Side-chain swaps in a minibinder against a peroxiredoxin

The target is a thioredoxin-dependent peroxiredoxin from Mucoromycotina.

Target sequence: MTSIPTSETQRRIPNGTLQHVPYDPNEDLKACPIPQPYKIHEQLKGKKAVIFGIPGPFTPGCSNTHVPGFLTSRDALQAKGISEVVCLSVTDGFVMNAFGKVSDAKDKIIMAGDGSAEYCKALGLDQDLTKNGMGIRSKRFAIVVDDLVVKYIGVEQQRGVTVSGAEAVLAKL

Starting binder sequence: QINWSDSMTDDEYIRLGFFHMVIFAMKTDPGKSSYTAEDFDKAWDRFEEYLREQGYGDFLEKVLKKYKQ

Computed backbone of the complex, before any changes:
């Protein structure tokens, strides 16, 4: 009987449920579809994926740098085996859907809300931005998983997109 | 007394391990902003030793026995 490697078992990303609107190329721009559950283990089991976190949709770092970087790199990520790219933020799925439309995410990036901050807290990647008028938010990060096993985490310690960007993720694939 | 075999779901084990691994790795080298699989393996070994030093060795052994079955 072969033992399960302890370090890989303990590196499995926590389960949790985010809220997202599945991409529909026929969706009316003015429509407000009801978000659906995005269950992390069910959706990512057997897949190689990137989950990246942004402190807030419609903010300069997120809108101008982080999300566009992953969009531009989507084909390169796919070529290296990444089948899912998920953008997580502490807000609701309605806001994340609207952000996805404005960002032209289409089927390239799943825009997911962690409205209670429960999932980013389970990851240990929450932060308190109440002094900035934003309340509890996620840090800026990127996580690479392979069949739920965490292969890489980059967490920004200062403003900017460096270790959490698509280039940093590609370099570790 | 708590029955360790029945006190935690698989999700609770995963949340506990991931949360503590991330926190411990960040504290081990606070200037380090990214972690690879090798970095986590080293951090996990140090975390196990830390738990044993703090008197949580019996708890840790019960958890490890469950995952090694």
């Amino acid at each position: 009987m072969t033992s399960i490697p302890t370090s890989e078992t303990q590196r499995r990303i926590p389960n949790g449920t985010l809220q997202h609107v599945p991409y529909d190329p026929n969706e009316d721009l003015k429509a407000c579809p009801i978000p659906q559950p995005y269950k992390i283990h069910e959706q990512l089991k057997g897949k190689k994926a990137v989950i990246f976190g942004i402190p807030g949709p419609f903010t300069p770092g997120c809108s101008n740098t982080h999300v566009p970087g992953f969009l531009t790199s989507r084909d390169a990520l796919q070529a290296k085996g990444i089948s899912e790219v998920v953008c997580l933020s502490v807000t609701d799925g309605f806001v994340m859907n609207a952000f996805g439309k404005v960002s032209d995410a289409k089927d390239k990036i799943i825009m997911a809300g962690d409205g209670s901050a429960e999932y980013c807290k389970a990851l240990g990647l929450d932060q308190d931005l109440t002094k900035n008028g934003m309340g509890i938010r996620s840090k800026r990060f990127a996580i690479v998983v392979d069949d739920l096993v965490v292969k890489y985490i980059g967490v920004e310690q200062q403003r900017g997109v460096t270790v959490s960007g698509a280039e940093a993720v590609l370099a570790k694939l | 007394q708590i029955n360790w075999s029945d006190s935690m779901t698989d999700d609770e084990y995963i949340r506990l391990g991931f949360f503590h691994m991330v926190i411990f790795a960040m504290k081990t080298d606070p200037g380090k902003s990214s972690y690879t699989a090798e970095d986590f393996d080293k951090a996990w070994d140090r975390f196990e030793e830390y738990l044993r030093e703090q008197g949580y060795g019996d708890f840790l052994e019960k958890v490890l026995k469950k995952y090694k079955q």

All structures and binding effects described here are computed predictions, not laboratory measurements.

Problem: How does the binder variant Phe19Val+Tyr35Leu stack up against the starting design on predicted binding?

Solution: Behind it. In the starting binder, Phe19 in helix 1 rests against target Gly124, and Tyr35 in the strand shares a backbone hydrogen bond with target Ile153. The variant cannot be placed reliably, so its contacts are unknown and neither swap can be singled out. The start remains the working design, on which the next variant is built.

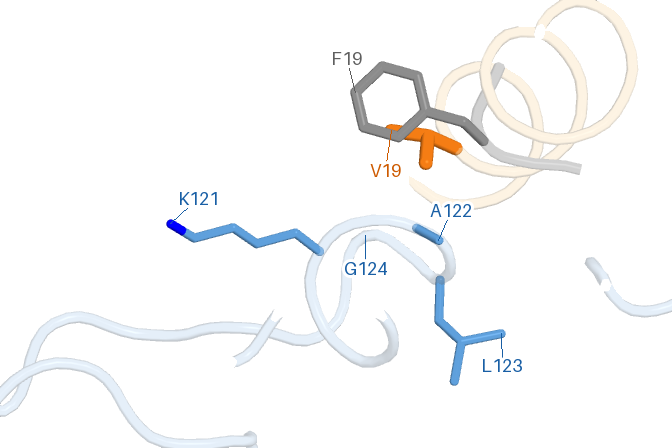
Phe19Val near target residues Lys121 to Gly124, with the old side chain gray, the new one orange and the target's residues blue. Dashes in these pictures mark polar contacts in a single prediction; a bond that most other predictions lack is treated as absent in the text.

Problem: Does Ile23Asn+Phe40Leu favor predicted binding or disfavor it?

Solution: It favors it strongly, and both swaps enter the working design. In helix 2, Leu40 meets target Arg11, Val150 and Ile153, as phenylalanine did. In helix 1, Asn23 grazes target Gly124, where isoleucine had no lasting contact. The binder shifts, and its Trp44 gains a hydrogen bond to the backbone of target Gln10. The smaller leucine may settle better on this largely hydrophobic patch, but either swap could be responsible.

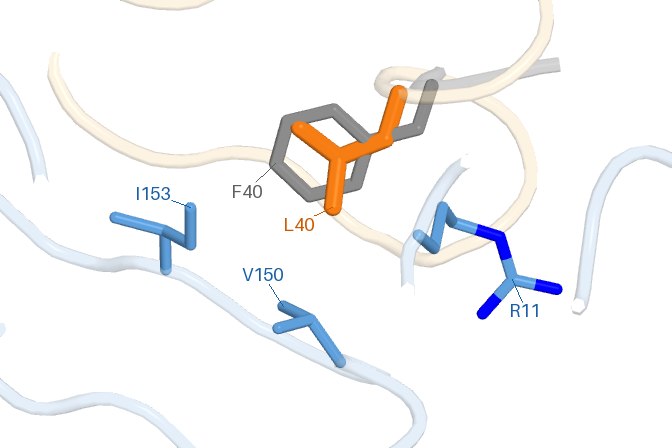
Phe40Leu with target Arg11, Val150 and Ile153.

Problem: True or false: relative to the working design, Ser33Leu would favor binding.

Solution: False; predicted binding is about the same, and Ser33 stays. Either loop residue touches target Val163 and pairs with the backbone of target Val155, a bond that needs no particular side chain. Leucine adds contact with target Gln157, while binder Lys32 loses its hydrogen bond there.

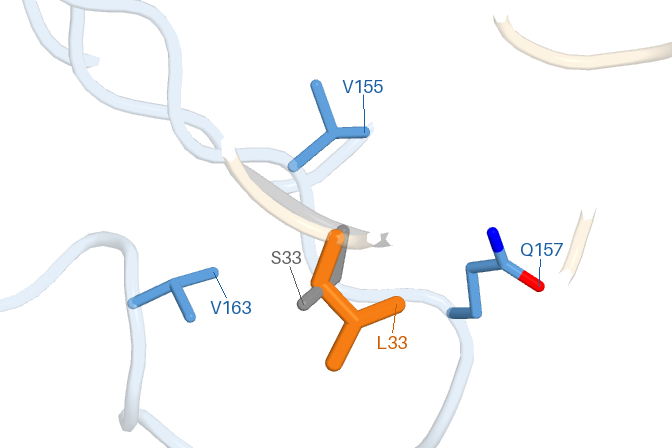
Ser33Leu with target Val155, Gln157 and Val163.

Problem: True or false: Ser7Asp+Arg15Lys would cost the binder some of its binding.

Solution: False; predicted binding is retained, though neither swap is adopted. Loop position 7 has no stable target contact either way. In helix 1, Arg15 lies against target Pro14 and Ala122, hydrogen-bonds to the backbone of target Asn15 and forms a salt bridge with target Glu118. Lysine keeps the packing and positive charge but loses both polar links. New contacts from binder Phe18 and Met21 may compensate.

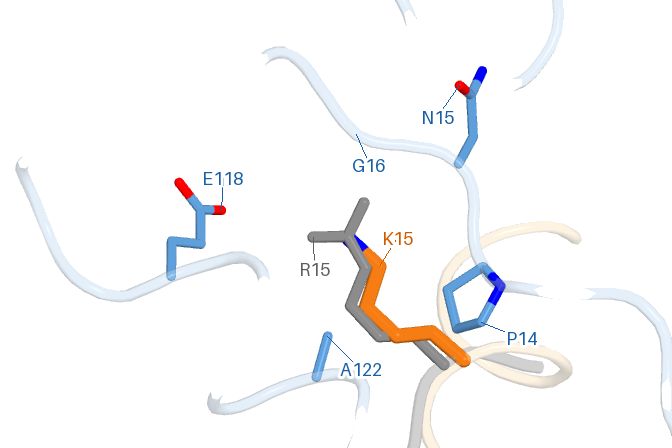
Arg15Lys with target Pro14, Asn15, Glu118 and Ala122.

Problem: Does Tyr67Ser impair binding to the target?

Solution: No; modelled binding is left roughly intact, and the working design keeps Tyr67. This helix 3 residue touches target Thr9 and Gln10. Serine keeps the first contact and adds a hydrogen bond from its backbone to target Arg12, while binder Leu64 picks up target Gln10, perhaps covering for the missing ring.

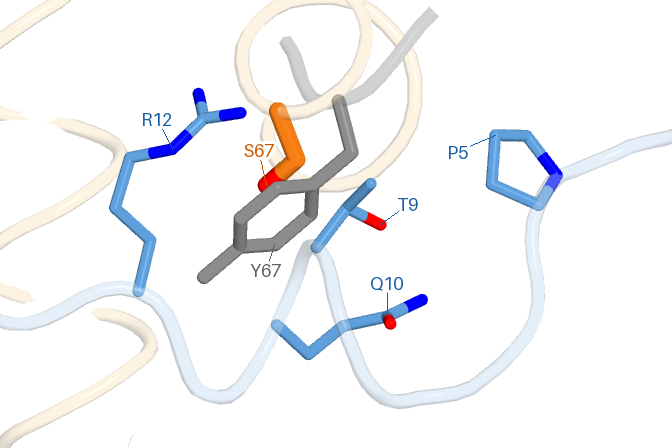
Tyr67Ser with target Pro5, Thr9, Gln10 and Arg12.

Problem: How does Arg15Glu+Phe18Ser stack up against the working design on predicted binding?

Solution: Far behind it. Phe18 in helix 1 covers the hydrophobic target residues Pro14, Leu123 and Val150; serine trades these for a hydrogen bond to the backbone of target Gln10. Glu15 keeps only the bond to target Asn15, and the binder shifts. Lost nonpolar packing and a charge that cannot pair with target Glu118 may both contribute.

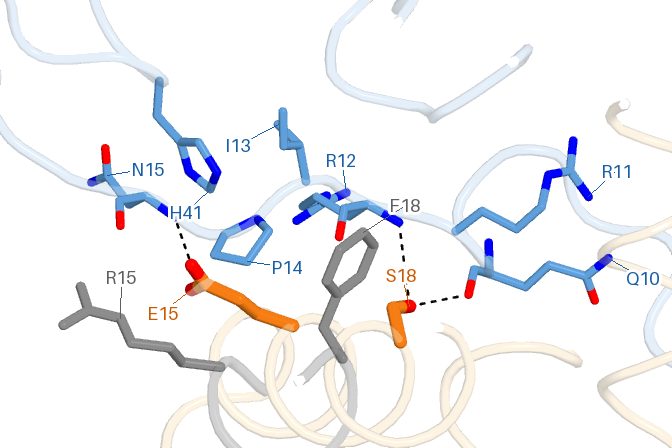
Arg15Glu+Phe18Ser with target residues Gln10 to Asn15 and His41.

Problem: Does Ala37Trp+Leu64Arg favor predicted binding or disfavor it?

Solution: It disfavors it heavily. Trp37 in helix 2 keeps alanine's backbone bond to target Lys151 and adds packing against target Glu8, Arg11, Val149 and Lys151. In helix 3, Arg64 gives up leucine's contact with target Pro5. Binder Lys32 and Trp44 also lose hydrogen bonds. The bulky ring may disturb the fit despite its added contacts, though the arginine could be equally responsible.

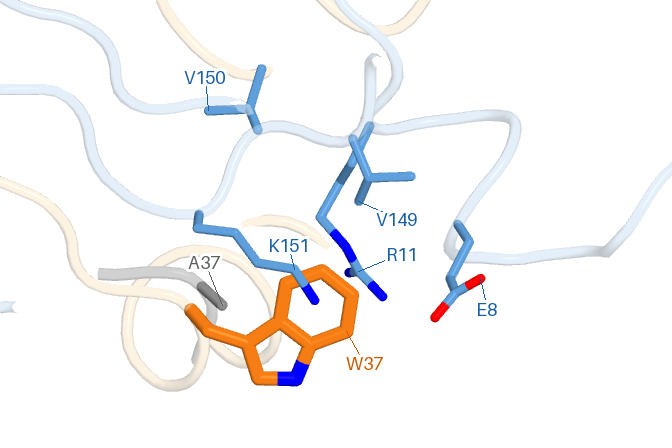
Ala37Trp with target Glu8, Arg11, Val149, Val150 and Lys151.

Problem: True or false: relative to the working design, Met26Val+Trp44His would favor binding.

Solution: False; it is predicted to disfavor binding sharply. Position 26 in helix 1 only skims the target with either residue. In helix 2, His44 still touches and hydrogen-bonds to target Gln10, but tryptophan's bond to that residue's backbone is gone, as is binder Tyr67's contact there. The smaller ring may support this region less well, although its effect is not isolated.

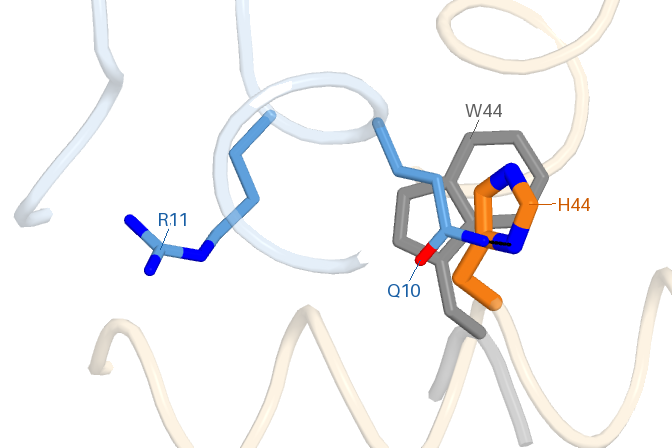
Trp44His with target Gln10 and Arg11.

Problem: True or false: Met26Tyr+Pro30Ser would cost the binder some of its binding.

Solution: True; the predicted loss is large. Met26 brushes target Gly124, Leu125 and Lys139, whereas tyrosine brushes target Ile153, Val155 and Gln157. In the loop, Ser30 loses proline's faint contact with target Gln157, and binder Trp44 loses its bond to the target backbone. Such light contacts at the swapped positions explain little; methionine's flexibility or proline's rigidity may help shape the binder.

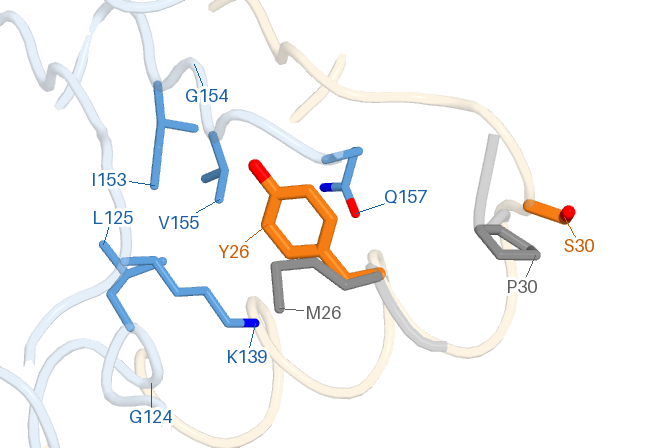
Met26Tyr+Pro30Ser with target Gly124, Leu125, Lys139, Ile153, Val155 and Gln157.

Problem: Does Arg15Phe impair binding to the target?

Solution: Yes, predicted binding is severely impaired. Arginine's contacts with target Pro14, Asn15, Glu118 and Ala122 all disappear, and phenylalanine finds no steady partner. Its ring carries neither a charge nor a hydrogen-bond donor, which probably makes it a poor match for this partly polar site.

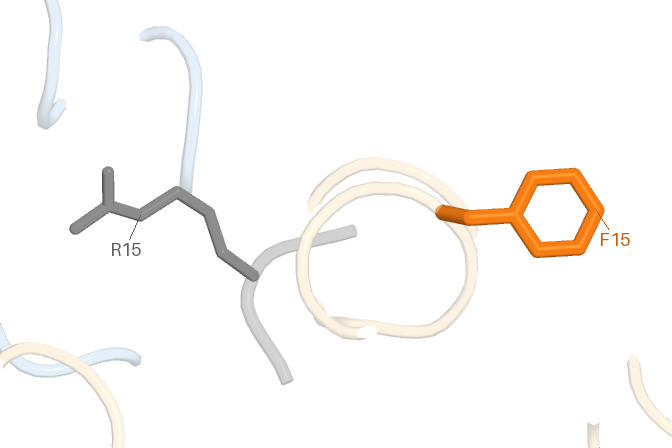
Arg15Phe, with the old binder laid onto the new pose and no target residue near enough to draw.

Problem: How does Arg15Tyr stack up against the working design on predicted binding?

Solution: Far behind it. Tyrosine touches target Ala122 but replaces none of arginine's other contacts, despite its hydroxyl. Since the lysine variant holds level even without a salt bridge, the site seems to prefer a flexible, positive side chain that can also lie against target Pro14.

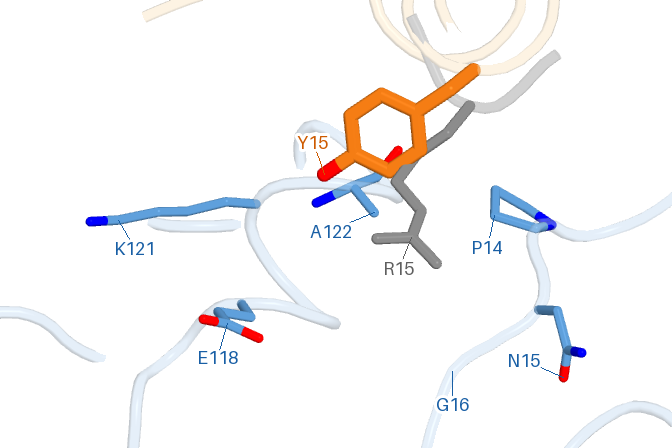
Arg15Tyr with target Pro14, Asn15, Glu118 and Ala122.

Problem: Does Phe18Arg+Lys32Glu favor predicted binding or disfavor it?

Solution: It disfavors it greatly. In the working design, Phe18 sits on target Pro14, Leu123 and Val150, and the loop backbone at Lys32 bonds to target Gln157. No dependable arrangement emerges for the variant. Putting a charge on a hydrophobic patch is a plausible cause, but the charge reversal at position 32 may matter too.

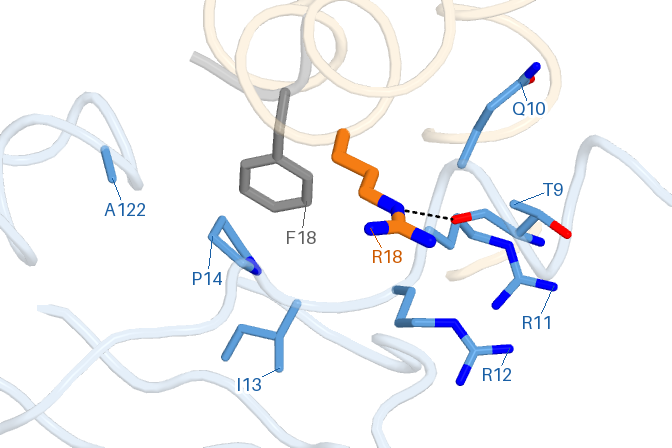
Phe18Arg with target residues Thr9 to Pro14 and Ala122.

Problem: True or false: relative to the working design, Lys68Ala would favor binding.

Solution: True; the predicted gain is large, and Ala68 joins the working design. Lys68 in helix 3 only just reaches target Pro5, and alanine has no steady contact, so local contacts do not explain the gain. Elsewhere, binder Ile14 meets target Pro14, and binder Phe19 gains packing and a backbone hydrogen bond with target Ala122, while binder Phe18 leaves target Val150. Removing the long, charged side chain may let the binder seat better.

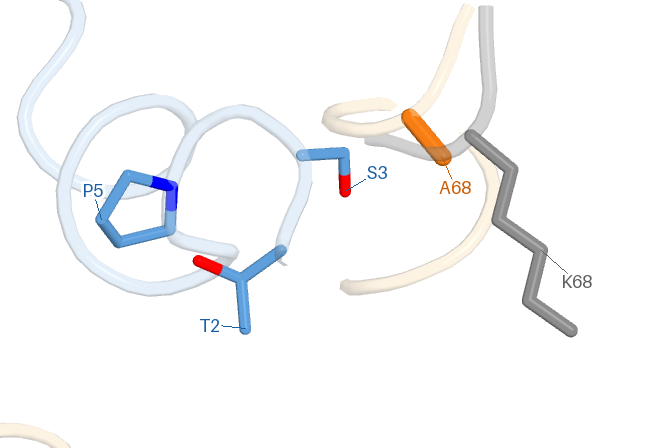
Lys68Ala with target Thr2, Ser3 and Pro5.

Problem: True or false: Tyr67Phe would cost the binder some of its binding.

Solution: True; predicted binding falls. Tyr67 now lies against target Thr9, Gln10 and Arg12, and bonds to the last through its own backbone. Phenylalanine keeps that bond but loses the packing with target Arg12, and binder Phe19 loses packing with target Ala122. The hydroxyl may suit these polar surroundings; serine, tolerated in the earlier working design, also has one.

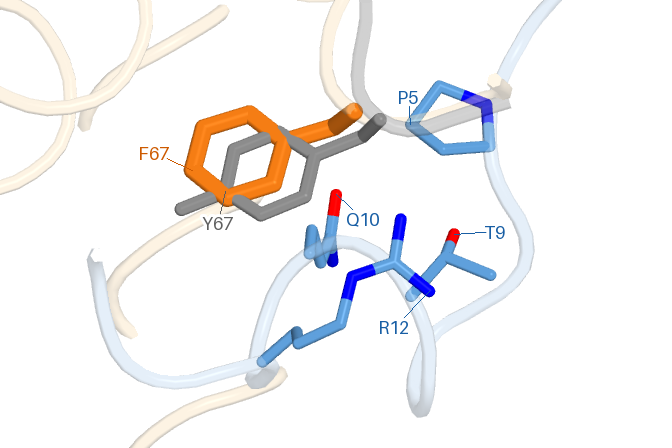
Tyr67Phe with target Pro5, Thr9, Gln10 and Arg12.

Problem: Does Ala37Asp impair binding to the target?

Solution: Yes, computed binding is badly impaired. Aspartate keeps the backbone bond to target Lys151 and replaces alanine's packing against target Arg11 with a salt bridge. However, binder Ile14 and Val22 lose contact with target Pro14 and Gly124, and binder Phe19 loses its bond to target Ala122. The new charge pair may come at the expense of how helix 1 sits.

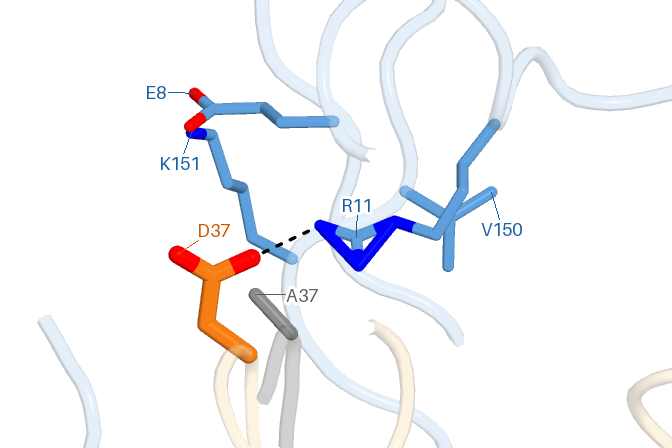
Ala37Asp with target Glu8, Arg11, Val150 and Lys151.

Problem: How does Tyr35Ser stack up against the working design on predicted binding?

Solution: Far behind it. The strand's backbone bond to target Ile153 survives, yet binder Arg15 and Phe19 both lose their hold on target Ala122. The tyrosine ring may brace the binder so that helix 1 meets the target, an inference that also fits the setback in the variant containing Tyr35Leu.

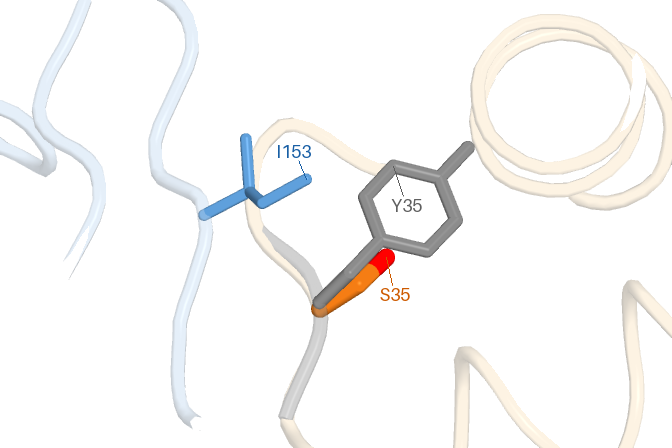
Tyr35Ser with target Ile153.

The best design overall carries Ile23Asn+Phe40Leu+Lys68Ala and is predicted to bind far better than the start, with a confidently modelled interface.

Final binder sequence: QINWSDSMTDDEYIRLGFFHMVNFAMKTDPGKSSYTAEDLDKAWDRFEEYLREQGYGDFLEKVLKKYAQ

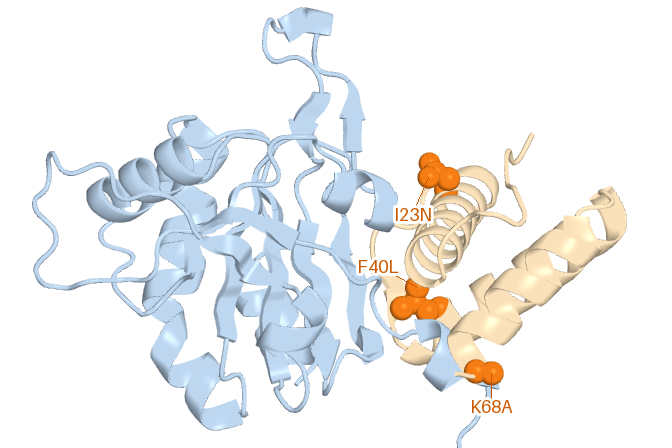
The whole final complex, with the target pale blue, the binder pale orange and the side chains that differ from the start as orange spheres.

In binder helix 1, the predictions favor a flexible, positive residue at 15 near target Glu118, and phenylalanines at 18 and 19 against target Pro14 and the stretch from Ala122 to Gly124, although those rings are changed only in paired swaps. Binder positions 33, 35 and 37 form backbone bonds with target Val155, Ile153 and Lys151. Position 33 accepts serine or leucine, whereas 35 does best with tyrosine and 37 with small, neutral alanine.

Further along the binder, the favored combination places Leu40 on target Val150 and Ile153, Asp41 opposite target Arg11, and Trp44 and Tyr67 against target Gln10. Alanine is preferred to lysine at 68, and Asn23 accompanies Leu40 without their effects being separated.

The predictions argue against aromatic rings at binder position 15, serine at 35, aspartate at 37 and phenylalanine at 67. Paired swaps also suggest avoiding polar residues at 18 and bulk at 37, and taking care with binder Met26, Pro30, Trp44 and Leu64. An added contact can accompany weaker predicted binding, so judge each swap by what happens across the whole interface.